The target is a cold-shock domain (CSD)-containing protein from Pedobacter, and the sequence shown may be only one domain of it. The binder is a nanobody (VHH), numbered sequentially along its chain rather than by an antibody convention.

Target sequence: MSQQRKGVVAHIDIEQNSGIIIDENCQDIYFSFKDLLSSVTINSWVYFEIVLSDNGLIATNIVAI

Starting nanobody: QVQLQESGGGLVQAGGSLRLSCTYSGQTSGIYRMGWFRQAPGKERETVATIVFVDGMTQYADAVKGRFTISRDNAKDTVYLEMNSLKPEDTAVYYCASKEFSGGGSSFANWGQGTQVTVSS

A model of the two together, with the target as the first chain:
């Protein structure tokens, strides 16, 4: 069961269509562009949900604040 | 490729202070976090402090909170560790490391050679 989280976009890689969000606990959360609900840039604040995958925590339902 | 170079280590009396510097160069655009780590003889390497590039958010090991400060000067491509109120148990080789994005995952993949800090009683 996931809940909405807040974080900042710390990195975007256009070639890999993915990036990193740093959450409020200073954890690295991977995201793919497919999970974006709005446009983001580095330093955008976002709401998102965390899911656990085989490769760690990933962000979904990402929306810019 | 990223290159990291530490400086500022040395011998200091307990209660003293040191400032470590880590200059990063090369292909640095993928770096989003850097950190200081330390390893004492016979012990595992441990995290001391990290800093997030986008907003300056920091984390510290409990053993150094209130005594050490990590900071970054982006104009100089340098990360610092200000170490105050040093104790003999802070004696270690201190390493700077960078965390780069690598698709699906990320790790502290680039490391400096280390700088010795020795705190005498």
């Amino acid at each position: 069961m996931s809940q909405q989280r807040k974080g900042v976009v710390a990195h975007i890689d256009i070639e890999q269509n993915s990036g990193i969000i740093i959450d409020e606990n200073c954890q690295d959360i991977y995201f793919s562009f497919k999970d974006l609900l709005s446009s983001v840039t580095i330093n955008s604040w976002v709401y998102f949900e965390i899911v656990l995958s085989d490769n760690g925590l990933i962000a979904t339902n990402i929306v810019a604040i | 490729q990223v290159q990291l170079q530490e400086s500022g280590g040395g011998l200091v009396q307990a209660g003293g202070s040191l400032r470590l510097s880590c200059t990063y160069s090369g292909q640095t655009s993928g770096i989003y976090r850097m950190g200081w780590f330390r390893q004492a003889p016979g012990k595992e390497r441990e995290t001391v402090a990290t800093i997030v590039f986008v907003d300056g958010m920091t984390q510290y090991a409990d053993a150094v909170k209130g005594r050490f400060t990590i900071s970054r000067d982006n104009a100089k491509d340098t990360v610092y560790l200000e170490m105050n109120s040093l104790k003999p148990e802070d004696t270690a080789v201190y390493y700077c490391a960078s965390k780069e994005f690598s698709g699906g995952g990320s790790s502290f993949a680039n490391w400096g050679q280390g700088t010795q800090v020795t705190v005498s009683s």

The site lies mainly on the target's strands, where nonpolar V8, A10, I20 and I22 sit alongside H11, Y30 and the acidic D13, D23 and D28. The starting nanobody meets it with Y32 and R33 in CDR1; V52, V54, M57 and Q59 in CDR2; and K99, F101 and G103 in CDR3. Nothing here was measured: all structures and effects on binding are computed.

## Candidate 1: positions 57 and 108

M to I at position 57 in CDR2, together with F to Y at position 108 in CDR3, is predicted to impair binding relative to the starting design, the initial running best. Binder M57 rests against target C26, while F108 has no stable contact. The candidate cannot be placed reliably on the target. Branched isoleucine may fit less well than flexible methionine, but the two changes are not separated.

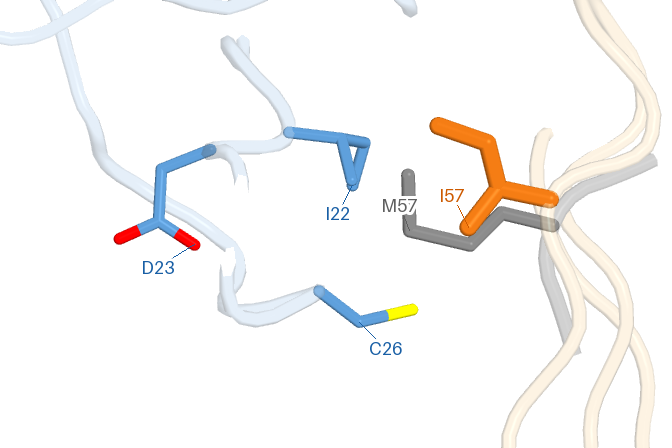
M to I at position 57 near target I22, D23 and C26, with the old side chain gray, the new one orange and target residues blue. Here and below, any dashes link polar atoms that lie close in one sampled model; the text goes by what most predictions agree on, which may be fewer bonds.

## Candidate 2: positions 52 and 54

Changing V to D at position 52 and V to T at position 54 is expected to reduce affinity sharply. In the running best, these CDR2 valines cover largely nonpolar surface: V52 meets target I22, and V54 meets target V8, A10 and N43. No dependable binding geometry emerges for the candidate. Burying a carboxylate and a hydroxyl here is probably costly, although neither can be blamed individually.

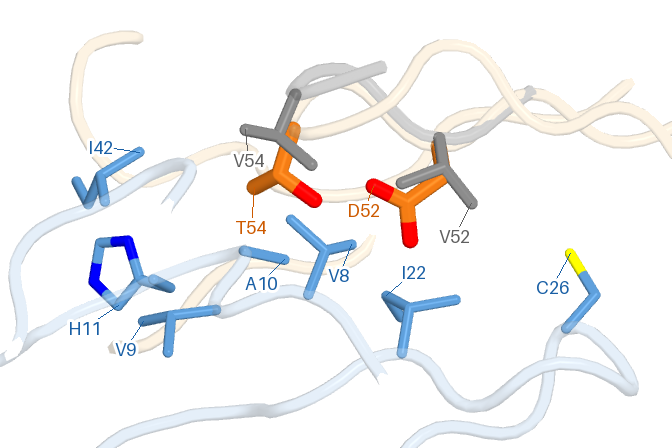
V to D at position 52 and V to T at position 54, laid onto the earlier design's pose, near target V8, A10 and I22.

## Candidate 3: positions 54 and 101

With V to T at position 54 and F to L at position 101, the candidate is predicted to bind far worse. The F101 ring in CDR3 lies against target H11, D13, S18, G19, I20 and Y30. Leucine offers less surface and no flat face, while threonine adds polarity beside target V8 and A10. Either could matter, and the candidate's placement is too uncertain to tell.

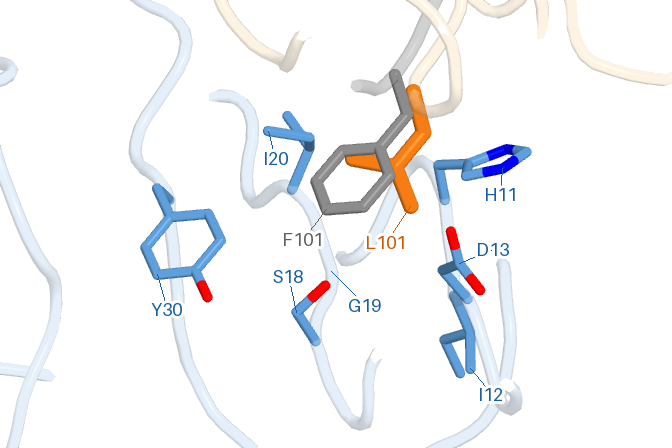
F to L at position 101, with target H11, D13, S18, I20 and Y30.

## Candidate 4: position 102

S to D at position 102 is predicted to be tolerated, without gain. Both side chains only graze target Q16, so the added charge at this edge of CDR3 appears to find neither a partner nor an obstacle. The starting design remains the running best.

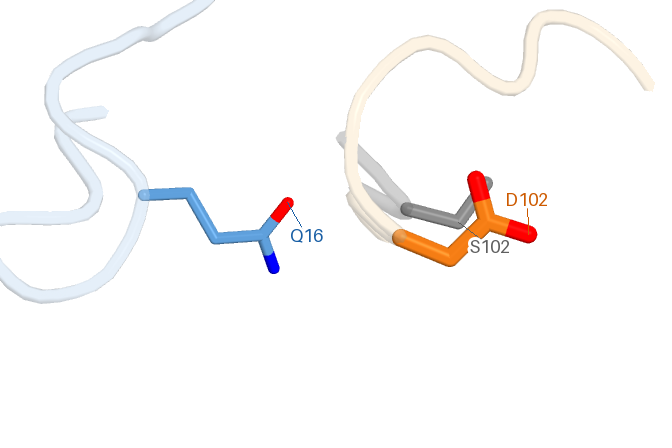
S to D at position 102, beside target Q16.

## Candidate 5: position 103

G to N at position 103 leaves predicted affinity about the same. Asparagine keeps this CDR3 position's backbone hydrogen bond to target Q16 and also packs against that residue. Elsewhere, binder Q59 loses its hydrogen bond to the backbone of target N25. The gain and loss may cancel, or both may be minor, and the change is not kept.

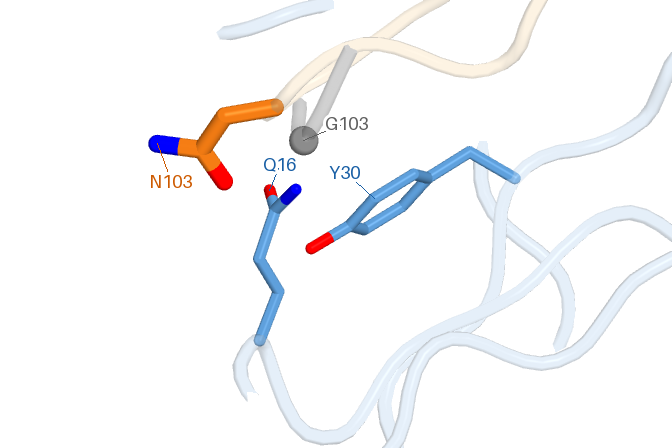
G to N at position 103, near target Q16 and Y30.

## Candidate 6: position 57

M to R at position 57 is expected to enhance affinity greatly. Where methionine lay against target C26, arginine packs on target I22 and hydrogen-bonds to the backbone of I22 and D23. Its long chain can cover nonpolar surface while its tip donates hydrogen bonds, which methionine cannot do.

These contacts evidently outweigh the losses: binder R33 stops packing on target C26, binder K99 stops packing on target D28, and binder Q59 gives up its bond to target N25. The candidate becomes the running best, and R57 is carried forward.

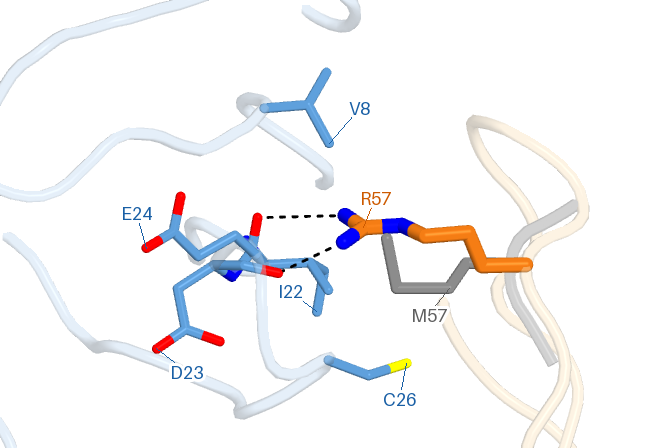
M to R at position 57, with target I22, D23, E24 and C26.

## Candidate 7: position 30

Changing G to S at position 30 in CDR1 has no clear effect on predicted binding. Serine, like glycine, only brushes target H11, and its hydroxyl picks up no new interaction. The running best is unchanged.

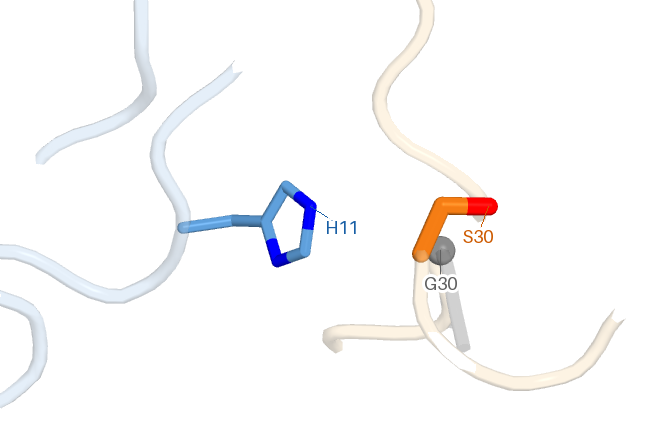
G to S at position 30, beside target H11.

## Candidate 8: position 105

G to R at position 105 in CDR3 is predicted to be neutral. Neither residue holds a lasting contact with the target. Although the site contains acidic residues, the arginine pairs with none of them, and the candidate is set aside.

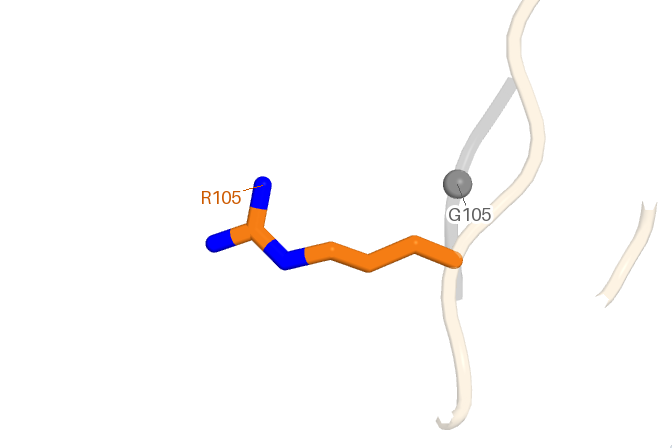
G to R at position 105, with no target residue close enough to be drawn.

## Candidate 9: position 108

With F to W at position 108, the modelled interface neither improves nor deteriorates. Neither ring engages the target consistently, so the larger one appears to add no useful surface. The running best keeps F108.

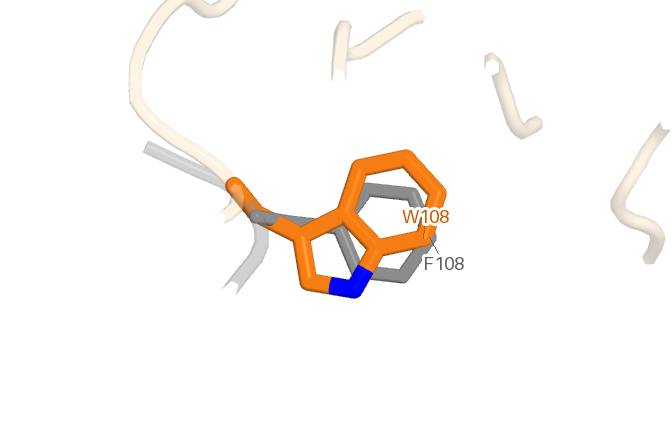
F to W at position 108, with no target residue near enough to show.

## Candidate 10: position 33

R to Y at position 33 in CDR1 is predicted to be damaging. Arginine hydrogen-bonds to the backbone of target C26 and forms a salt bridge with target D28. Tyrosine preserves the hydrogen bond but merely packs against D28. Binder V52 and R57 gain packing on target C26, and binder K99 on target D28, yet this apparently does not compensate for the missing charge pair.

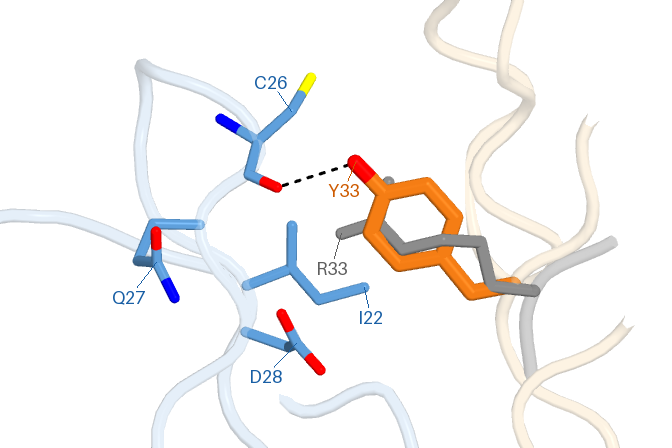
R to Y at position 33, with target I22, C26, Q27 and D28.

## Candidate 11: positions 54 and 102

The modelled interface deteriorates with V to I at position 54 and S to I at position 102. Binder I54 still meets target A10 and N43 but, despite its extra carbon, loses target V8. Binder I102 drops the faint contact with target Q16. Since aspartate was tolerated at 102, a poorer fit at 54 is plausible, though unproven.

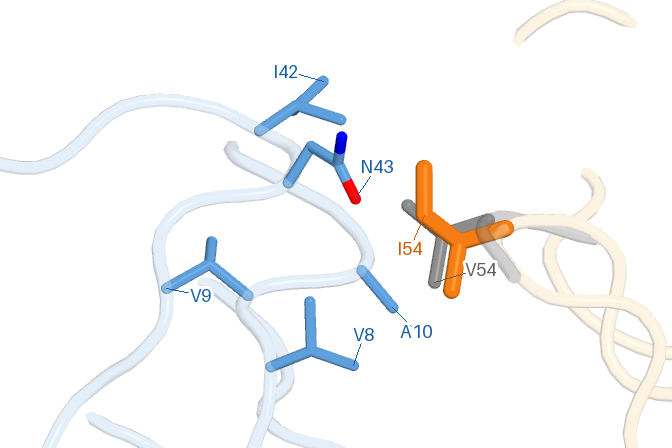
V to I at position 54, near target V8, A10, I42 and N43.

## Candidate 12: positions 54 and 57

Combining V to K at position 54 with R to Y at position 57 is predicted to impair binding severely. Lysine brings a long, charged chain to the spot where valine covers target V8 and A10. Tyrosine removes the arginine that bonds to the backbone of target I22 and D23. Both are credible causes, but the model finds no convincing arrangement of the complex.

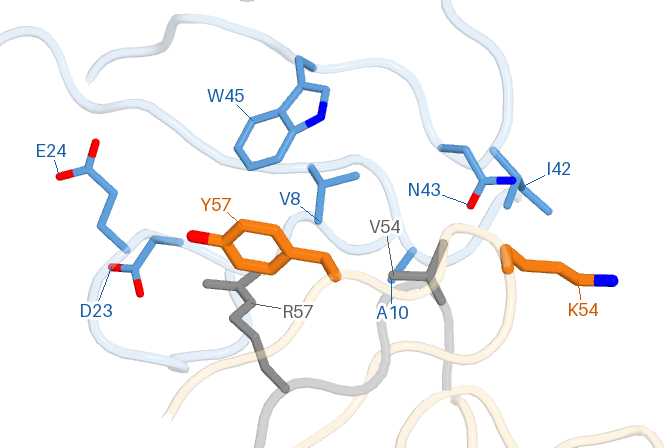
V to K at position 54 and R to Y at position 57, near target V8, A10, D23, E24 and N43.

## Candidate 13: positions 30 and 105

G to S at position 30 and G to R at position 105, now made together, are predicted to improve binding, although each was neutral alone. Binder S30 still only skims target H11, and R105 makes no persistent contact. The new interaction is a hydrogen bond from the backbone of binder G103 to target D13.

Replacing the glycines may restrict CDR1 and CDR3 to more favorable shapes, but the side-chain contacts do not explain the gain. This candidate becomes the running best, carrying S30, R57 and R105.

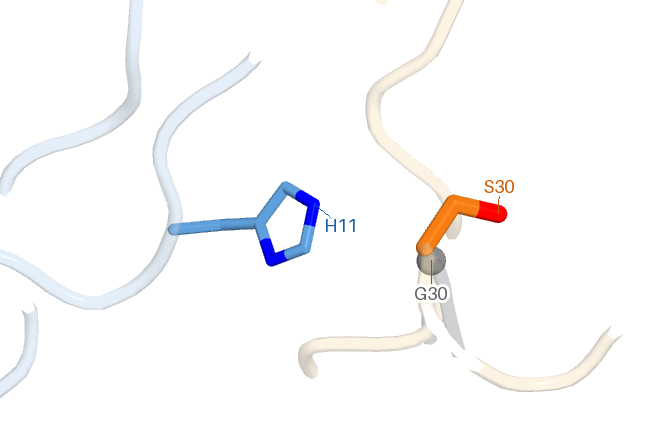
G to S at position 30, shown with target H11.

## Candidate 14: positions 33 and 106

R to Y at position 33, paired with S to R at position 106, is expected to reduce affinity. Binder Y33 packs on target I22, giving up both the bond to target C26 and the salt bridge with target D28. In CDR3, R106 goes beyond serine's marginal contacts, packing on target I20 and engaging D28 through a salt bridge and a bond to its backbone.

Binder S29 gains a backbone bond to target H11, and binder V52 and R57 reach target C26. However, binder Y32 loses target A10 and R57 stops packing on target I22. Supplying the charge from 106 does not appear to replace R33, though R106 is untested alone.

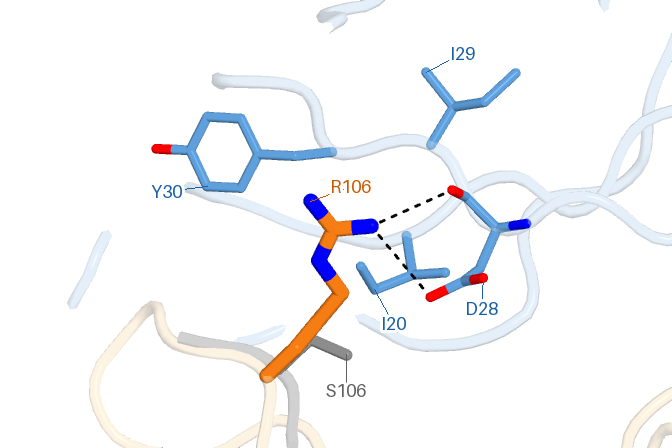
S to R at position 106, with target I20, D28, I29 and Y30.

## Candidate 15: position 32

With Y to N at position 32, the nanobody is predicted to bind worse. This CDR1 tyrosine spans target A10, I20, I22 and D28 and hydrogen-bonds to D28. Asparagine retains only the hydrogen bond, suggesting that the ring's packing matters. Other contacts shift too: binder F101 gains target A10 but loses D13 and S18, and binder R57 no longer packs on target I22.

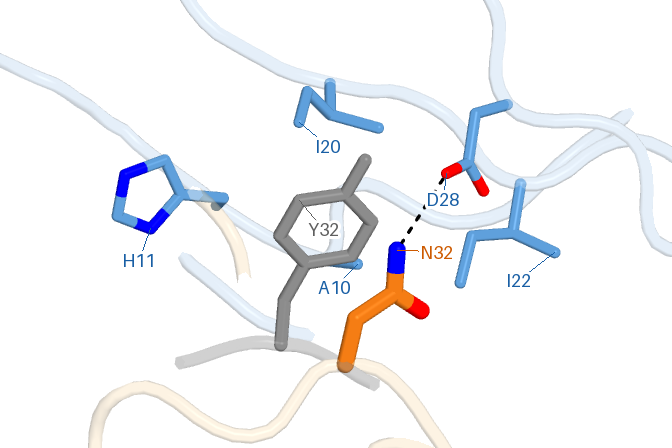
Y to N at position 32, with target A10, H11, I20, I22 and D28.

## Candidate 16: position 103

G to L at position 103 is predicted to be tolerated, with no advantage. The backbone hydrogen bond to target D13 disappears, and leucine forms no steady contact in its place. That bond therefore seems dispensable and is unlikely to explain the gain in candidate 13 by itself. The running best keeps G103.

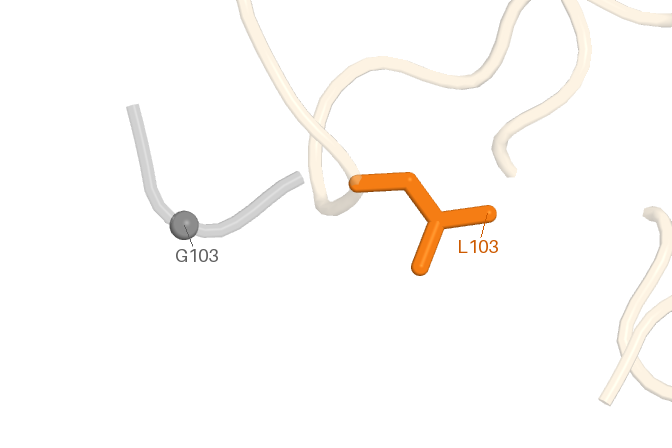
G to L at position 103, with the old binder laid onto the new pose and no target residue close enough to be drawn.

## Candidate 17: positions 101 and 103

Changing F to W at position 101 and G to H at position 103 is predicted to impair binding. Tryptophan touches the same target residues as phenylalanine, including H11, I20 and Y30, while histidine loses the bond to target D13. Leucine lost that bond without penalty, so the bulkier ring at 101 may fit less well. The contacts do not settle which change is responsible.

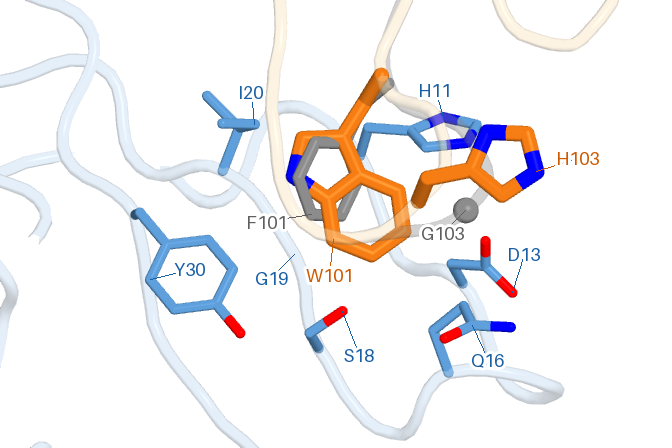
F to W at position 101 and G to H at position 103, near target H11, D13, Q16, I20 and Y30.

## The resulting design

Candidate 13 is the best overall and is predicted to bind far better than the starting nanobody, with a confidently modelled interface. It carries G to S at position 30, M to R at position 57 and G to R at position 105.

Final nanobody: QVQLQESGGGLVQAGGSLRLSCTYSGQTSSIYRMGWFRQAPGKERETVATIVFVDGRTQYADAVKGRFTISRDNAKDTVYLEMNSLKPEDTAVYYCASKEFSGGRSSFANWGQGTQVTVSS

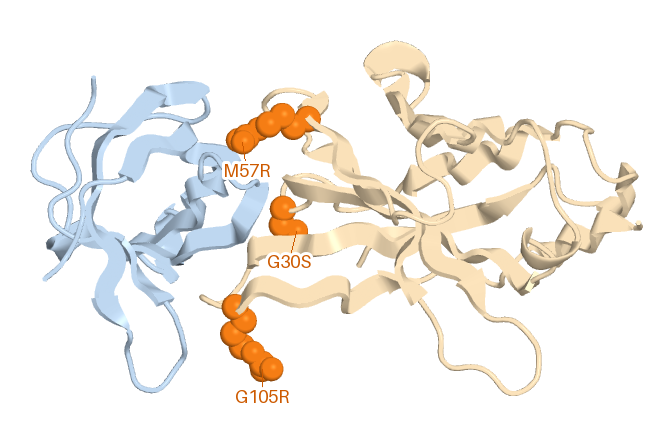
The whole final complex, with the target pale blue, the binder pale orange and the side chains that differ from the start as orange spheres.

## What the target favors

The predictions favor arginine at binder position 57, bonding to the backbone of target I22 and D23, and at binder position 33, pairing with target D28 alongside binder K99. They also favor tyrosine at binder position 32, covering target A10, I20 and I22. These three preferences rest on single changes.

Paired changes give less certain support to compact, nonpolar valines at binder positions 52 and 54, and to phenylalanine at 101 against target H11, I20 and Y30. Binder S30 and R105 are predicted to be advantageous only together, while positions 102, 103 and 108 tolerate the single changes tried.

The predictions argue against polar or charged residues at binder positions 52 and 54, extra bulk at 54, resizing the side chain at 101, and giving up the ring at 32 or the charge at 33.